# Antibody Fv mutants against the RAN1 HMA domain

The binder covers two helices and their neighbouring loops and strand residues on the HMA domain of RAN1, a copper-transporting ATPase from Arabidopsis thaliana. All structures and binding outcomes here are model predictions, so experiments might disagree.

Target: LVGQFTIGGMTCAACVNSVEGILRDLPGVKRAVVALSTSLGEVEYDPNVINKDDIVNAIEDAGFEGS

Starting Fv: VH: QVQLVQSGAEVKKPGASVKVSCKASGYTSDHALIHWVRQAPGQGLEWMGRIAIPVGRTKYAPRLQDRVTMTRDTSTSTVYMELSSLRSEDTAVYYCAREDVIAGRYYWGQGTTVTVSS VL: DVVMTQSPLSLPVTLGQPASISCKSSQSRHESYPATNLHWFQQRPGQSPRRLIYKISNRASGVPDRFSGSGSGTDFTLKISRVEAEDVGVYYCMQGYRGLATFGQGTRLEIK

Folding the sequences together gives this model.
């Protein structure tokens, strides 16, 4: 599945890299792309392994706001 | 190598506030979490909250959220934890800890002893 | 409201023997959830804590390979394959969830 997430609190390219890295390391995530200008992340994931709430949780545990 | 240096020991009376500082030295990344963790004498570790830097977003443990405030000064690479309305049970060693979430690195300050006594 | 329960709370071990510490999370969401923000810390007597294991099973830099972490769901384990004198101290698990974190009560490892 492909999901779209709003990611608050990103202020620079390093924040984008941090969020992309965290999301890409999650079991069940195949790819993640984050755009600073829109505050959006696009995540391709296996719904048998991980769900949207787990992805939001990972964003928040990294210190950003996810929804 | 990052080092975290905390402010010195404090003795306070009940009802006062304390503000502990935590300064990073050495190279630091653009994004990190600074956790505050306390340890009462003979007790385990208690997570108090964290602040994301440089942006300043905070999360506090529910038990402490009415009394704790965390702030940062990015120009000095320093974060602060302030605990108000102090009680004797707030007597503890207070640690800051820096988590570099991407790099998997985790650094601890030396601890700051806060004693609350009448 | 995550509660982390460690067992045992006191662990006397003979030098050179293995040790195992259990940590159980009250977080019941997604019993098969594989990606848990769970960490293990060591606090030697008189010292600041240090992180041994992050994200269940990854050893932090400089941590000897005799330390390992495992687990899934709500049940996690820290193992020391051969206990050495320098391993004396208190071990804590900690789980991050929804931007919050919670430590277990700690396990005191002592040489008997």
């Amino acid at each position: 599945l492909v999901g779209q997430f709003t990611i608050g609190g990103m202020t620079c390219a390093a924040c984008v890299n941090s969020v992309e890295g965290i999301l890409r390391d999650l079991p069940g995530v195949k790819r993640a792309v984050v755009a600073l200008s829109t505050s959006l992340g696009e995540v391709e994931y296996d719904p048998n392994v991980i769900n949207k709430d787990d992805i939001v949780n990972a964003i928040e545990d990294a210190g950003f706001e996810g929804s | 190598q990052v080092q975290l240096v905390q402010s010195g020991a404090e003795v306070k009376k009940p009802g006062a506030s304390v503000k502990v500082s935590c300064k990073a030295s050495g190279y630091t990344s653009d994004h990190a979490l600074i956790h505050w963790v306390r340890q009462a004498p003979g007790q385990g570790l208690e997570w108090m909250g964290r602040i994301a830097i440089p942006v300043g977003r905070t999360k506090y443990a529910p038990r402490l959220q009415d009394r704790v405030t965390m702030t940062r000064d990015t120009s000095t690479s320093t974060v602060y934890m302030e605990l108000s309305s102090l009680r004797s049970e707030d007597t503890a060693v207070y640690y800051c800890a820096r988590e570099d979430v991407i790099a998997g690195r985790y650094y601890w300050g030396q601890g700051t002893t806060v004693t609350v006594s009448s | 409201d995550v509660v982390m329960t460690q067992s045992p709370l006191s662990l006397p071990v003979t030098l050179g023997q293995p040790a195992s510490i259990s940590c159980k999370s009250s977080q019941s969401r997604h019993e098969s959830y594989p990606a848990t923000n769970l960490h293990w810390f060591q606090q030697r007597p008189g010292q600041s804590p240090r992180r041994l294991i992050y994200k269940i099973s990854n050893r932090a830099s400089g941590v000897p390979d005799r330390f390992s972490g495992s687990g899934s769901g709500t049940d996690f384990t820290l193992k020391i394959s051969r206990v050495e004198a320098e391993d004396v101290g208190v071990y804590y698990c900690m789980q991050g969830y929804r931007g919050l974190a919670t430590f277990g009560q700690g396990t005191r490892l002592e040489i008997k």

Binder residues are marked HC (heavy chain) or LC (light chain) and numbered sequentially along each chain. Unmarked residues are the target's. Initially, the HC loops reach from Ala14–Ile22 to Glu60–Glu65, while the LC loops mainly face an acidic helix carrying Asp53, Asp54 and Asp61. Each mutant is built on and compared with the template, the best design so far.

## The heavy-chain loops and CDR-L1

Following HC V55N/LC E31L, the complex shows improved predicted binding. In CDR-H2, HC Val55 only grazes Gly9 and Thr11, whereas asparagine hydrogen-bonds to the backbones of Gly9 and Gly63, bridging two target loops. In CDR-L1, LC Glu31 has no stable partner, while leucine packs against Asp54 and may also relieve charge repulsion. Either mutation could be responsible, and both enter the template.

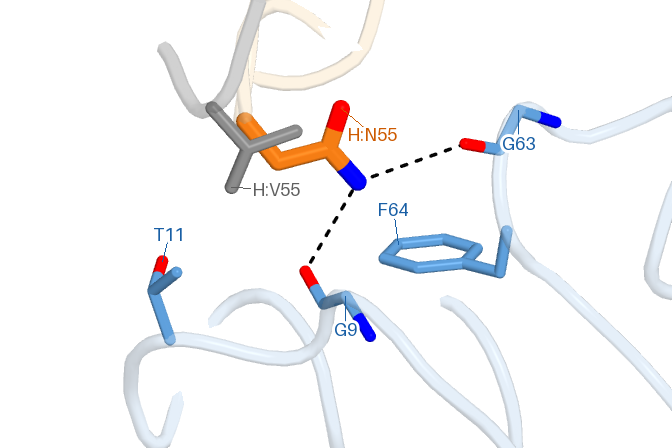
HC V55N near Gly9 and Gly63, with the old side chain gray, the new one orange and target residues blue. Only one of the repeated predictions is pictured each time, with dashes for its possible hydrogen bonds; a bond that most other predictions lack is treated as absent in the text.

What HC A52E/I102R does to modelled binding is reduce it. In CDR-H3, HC Arg102 trades isoleucine's packing against Ser18 and Ile22 for contact with Gly21 and a salt bridge to Asp25. HC Glu52 meets Phe64 where alanine rests on Gly63, and HC Asn55 loses its Gly63 bond. The larger, charged glutamate may unsettle CDR-H2, though its effect is not isolated. The template stays.

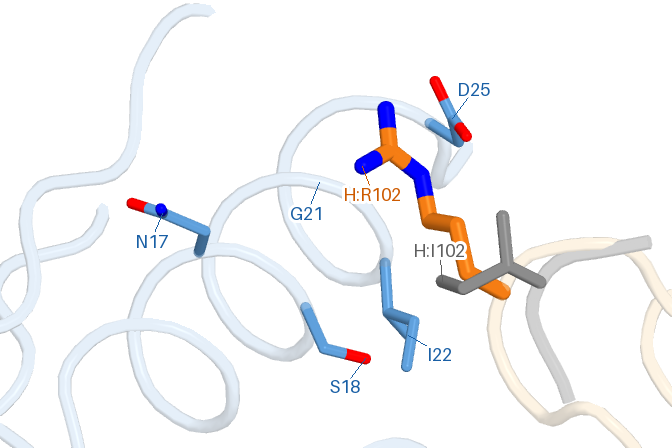
HC I102R beside Ser18, Gly21, Ile22 and Asp25.

The binder bearing HC N55Y/LC P34E is predicted to underperform the template. HC Tyr55 lies against Gly9, Thr11, Cys15 and Phe64 and hydrogen-bonds to Thr11, but gives up both backbone bonds. LC Glu34 loses proline's contact with Pro27 and brings a negative charge near Asp54. The extra aromatic packing apparently cannot offset these changes.

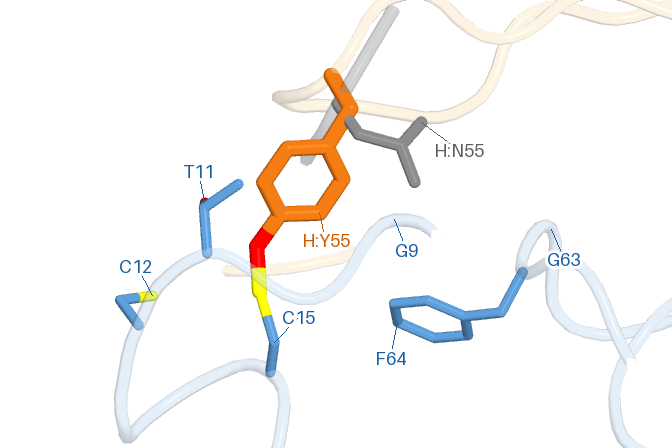
HC N55Y among Gly9, Thr11, Cys15 and Phe64.

Mutant LC S32I/A35S behaves as an improved binder in the model. LC Ile32 gives up serine's side-chain hydrogen bonds to Val49 and Asp54, keeps its backbone bond to Asp54 and packs against Asn51. LC Ser35 loses alanine's Asp54 contact. Nearby, LC His30 gains a backbone bond to Asn51 and LC Tyr33 takes over Pro27 from LC Pro34, suggesting that CDR-L1 settles better as a whole. Both mutations carry forward.

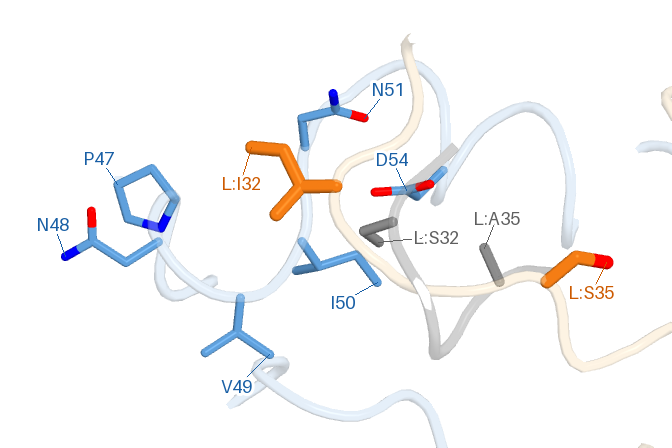
LC S32I/A35S near Val49, Asn51 and Asp54.

HC H31N/LC I32S, applied to this template, yields a binder expected to be looser. In CDR-H1, HC Asn31 retains histidine's hydrogen bond to Ser18, but loses the packing against Ser18, Ala62 and Phe64 and the bond to the Ala62 backbone. LC Ser32 regains its Val49 bond at the expense of Asn51 packing. Losing close-fitting bulk at either site could explain the decline.

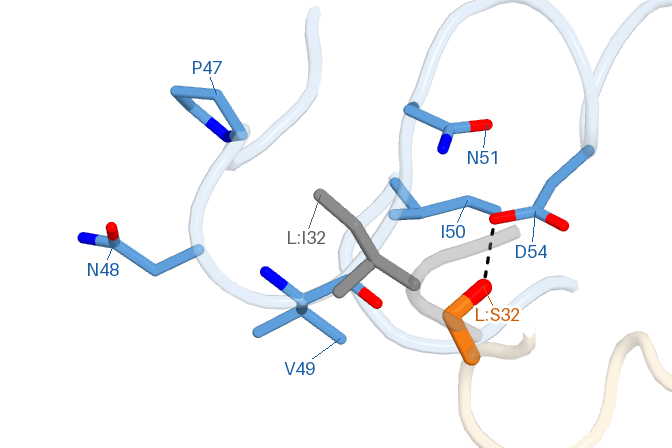
LC I32S beside Val49, Asn51 and Asp54.

## Around Gly9 and Glu65

Following HC R57I/I102L, computed binding is about unchanged. In CDR-H2, HC Arg57 contacts Gly9 and forms a salt bridge with the strand residue Glu65, whereas isoleucine simply packs against Glu65. HC Leu102 covers Ser18 and Ile22 just as isoleucine does. The salt bridge therefore seems replaceable, but neither mutation is kept.

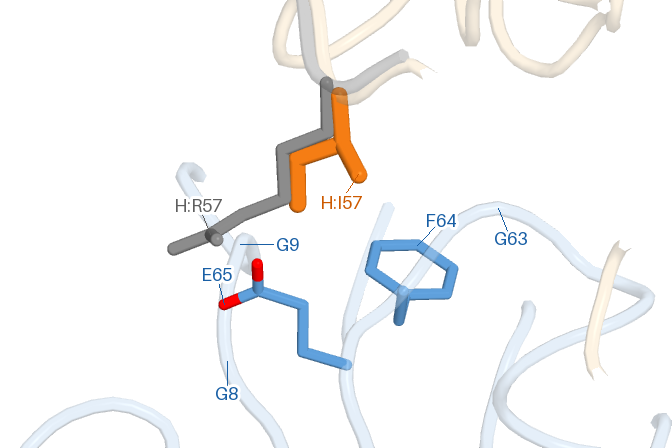
HC R57I near Gly9 and Glu65.

The predicted effect of HC R57F/LC H30R on binding is essentially nil. HC Phe57 replaces the salt bridge with packing across Gly8, Gly9, Phe64 and Glu65. LC Arg30 loses histidine's contacts with Asn51 and Asp53 and finds no lasting partner, while HC Lys59 gains a salt bridge to Glu60. Gains and losses may cancel, and the template stands.

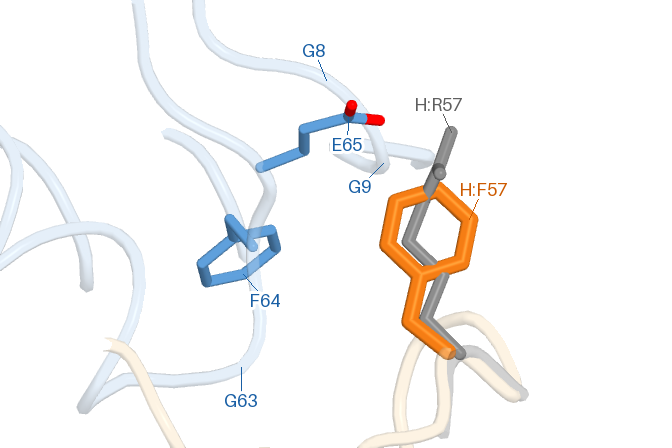
HC R57F beside Gly8, Gly9, Phe64 and Glu65.

The binder bearing HC P54T/N55Q underperforms the template in the prediction. HC Thr54, like proline, only brushes Thr11 and Cys15. HC Gln55 keeps the Gly63 backbone bond but loses the one to Gly9, and HC His31 lets go of Ser18. Glutamine may be too long to bridge the loops, or removing proline may loosen CDR-H2.

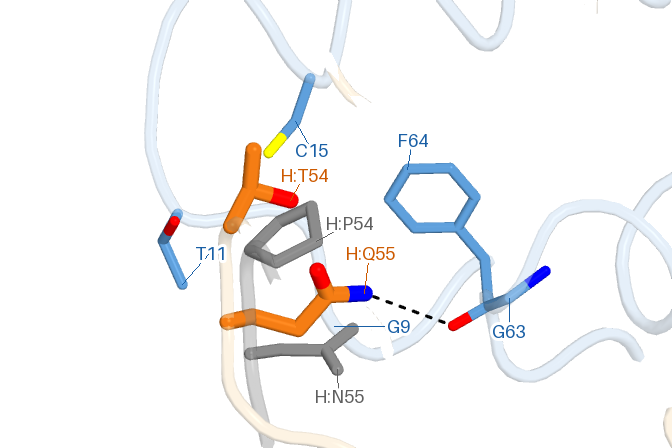
HC P54T/N55Q near Gly9, Thr11, Cys15 and Gly63.

## From the acidic helix to Phe64

Mutant LC G96N/R98K is modelled as a compromised binder. In CDR-L3, LC Arg98 forms a salt bridge with Asp53, packs against Asn57 and bonds through its backbone to Asn57 and Asp61. Lysine keeps only the backbone bond to Asn57, and LC Asn96, like glycine, hardly reaches the target. Positive charge alone may not replace arginine's reach and shape, although losing glycine could also distort the loop.

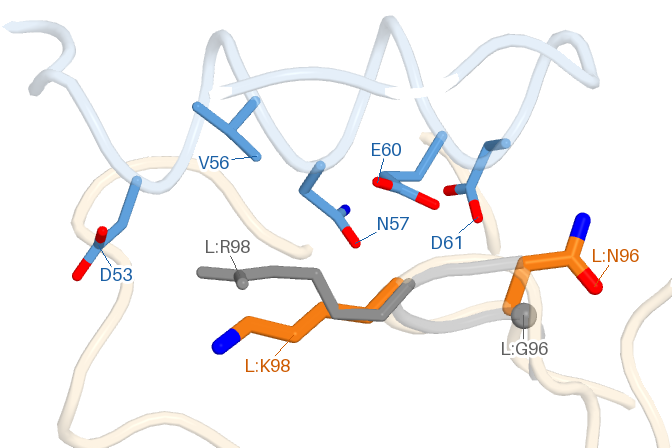
LC G96N/R98K facing Asp53, Asn57 and Asp61.

HC P54H/N55T yields a far looser predicted binder. HC His54 engages the Ala62 backbone and Phe64, while HC His31 and HC Leu33 lose their hold on Ala62. HC Thr55 bonds to Gly63 but only packs against Gly9. The new histidine may be displacing CDR-H1 just as the bridge between the target loops is lost.

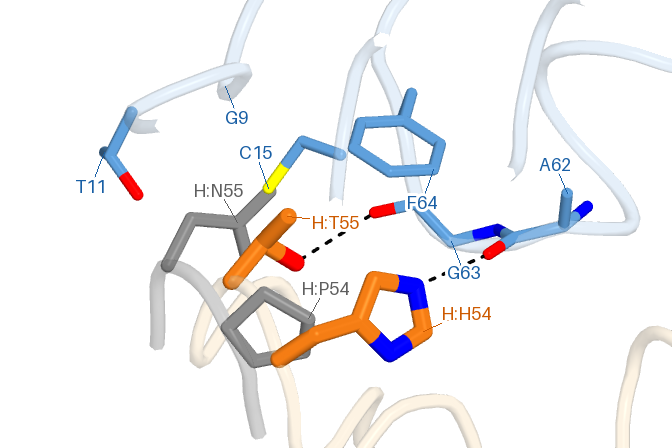
HC P54H/N55T near Gly9, Ala62, Gly63 and Phe64.

## CDR-H3 and the surrounding loops

Following HC D100E/I102R, the complex shows improved computed binding. HC Arg102 keeps isoleucine's contacts with Ser18 and Ile22, adds Gly21 and forms a salt bridge with Asp25. Its long stem and charged tip appear to suit this helix, where it packs more fully than it does alongside HC A52E. Neither aspartate nor glutamate at HC position 100 holds the target steadily, though an indirect contribution is possible. Both mutations join the template.

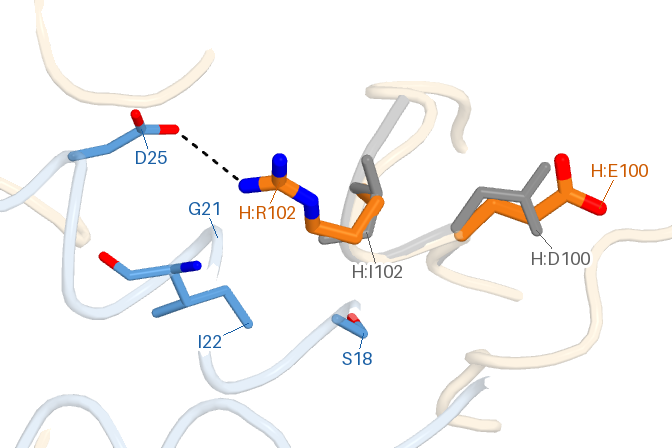
HC D100E/I102R with Ser18, Gly21, Ile22 and Asp25.

HC R57I/LC I56V does essentially nothing to predicted binding. HC Ile57 again keeps contact with Glu65 without arginine's salt bridge or Gly9 packing. In CDR-L2, LC position 56 makes no lasting target contact as either residue. HC position 57 again looks tolerant, and the template is retained.

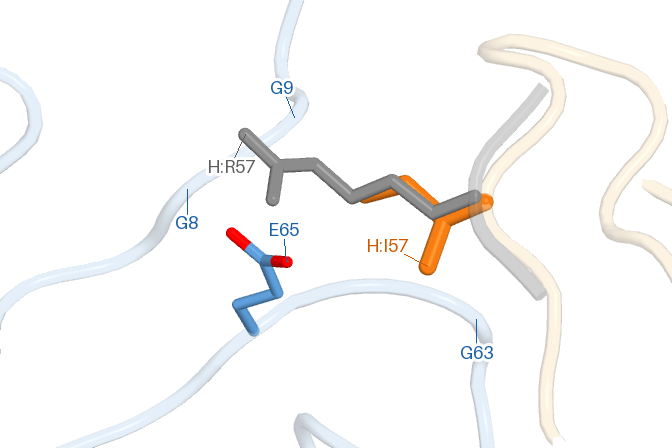
HC R57I with Gly8, Gly9, Gly63 and Glu65.

The binder bearing HC L33Y/N55S falls far below the template in the model, and it docks differently. HC Leu33 rests on Ala62, whereas tyrosine hydrogen-bonds to Glu60 and Asp61. HC Ser55 loses both glycine backbone bonds and merely skims Glu60. Tyrosine may be too large or serine too short for the original arrangement, but the altered pose obscures the cause.

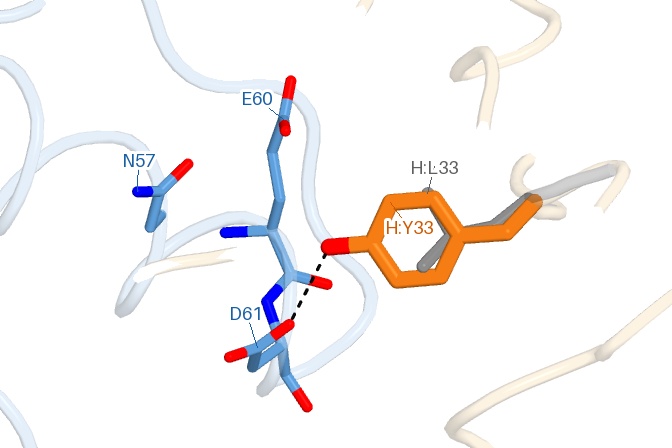
HC L33Y near Asn57, Glu60 and Asp61, with the old binder overlaid on the new pose.

Mutant HC R102L/LC L31D behaves as a severely compromised binder in the prediction. HC Leu102 retains Ser18 and Ile22 but loses Gly21 and the Asp25 salt bridge. LC Asp31 abandons leucine's packing against Asp53 and Asp54, plausibly because like charges repel. Backbone bonds from LC Tyr33 to Asp54 and from LC Arg98 to Asn57 also disappear, so both chains may contribute to the drop.

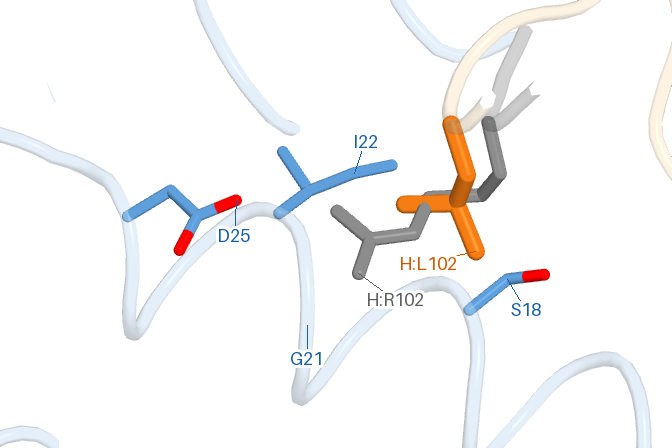
HC R102L beside Ser18, Gly21, Ile22 and Asp25.

## The whole interface

The best design carries HC V55N/D100E/I102R and LC E31L/S32I/A35S. It is predicted to bind far better than the start, with a confidently modelled interface.

Final Fv: VH: QVQLVQSGAEVKKPGASVKVSCKASGYTSDHALIHWVRQAPGQGLEWMGRIAIPNGRTKYAPRLQDRVTMTRDTSTSTVYMELSSLRSEDTAVYYCAREEVRAGRYYWGQGTTVTVSS VL: DVVMTQSPLSLPVTLGQPASISCKSSQSRHLIYPSTNLHWFQQRPGQSPRRLIYKISNRASGVPDRFSGSGSGTDFTLKISRVEAEDVGVYYCMQGYRGLATFGQGTRLEIK

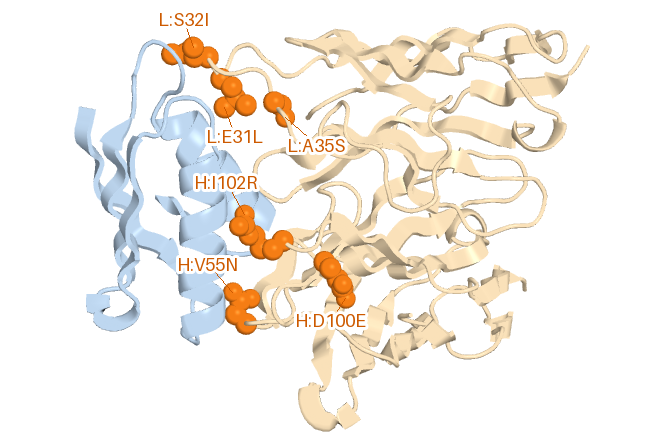
The final complex, with the target pale blue, the binder pale orange and side chains that differ from the start as orange spheres.

Because the mutations come in pairs, preferences at single positions are inferences. On the heavy chain, the predictions favor HC Asn55 bridging the Gly9 and Gly63 backbones, and HC Arg102 lying along Ser18–Ile22 to reach Asp25. They also favor the ring of HC His31 between Ser18, Ala62 and Phe64, aliphatic HC Leu33 on Ala62 and small HC Ala52 on Gly63. HC position 57 accepts arginine, isoleucine or phenylalanine.

On the light chain, they favor nonpolar LC Leu31 and LC Ile32 against Asn51–Asp54, with LC Arg98 pairing with Asp53 and the CDR-L3 backbone bonding to Asn57 and Asp61.

They disfavor acidic residues at LC positions 31 and 34 beside the acidic helix, extra bulk at HC positions 33, 52 and 54, and even conservative replacements for HC Asn55 or LC Arg98.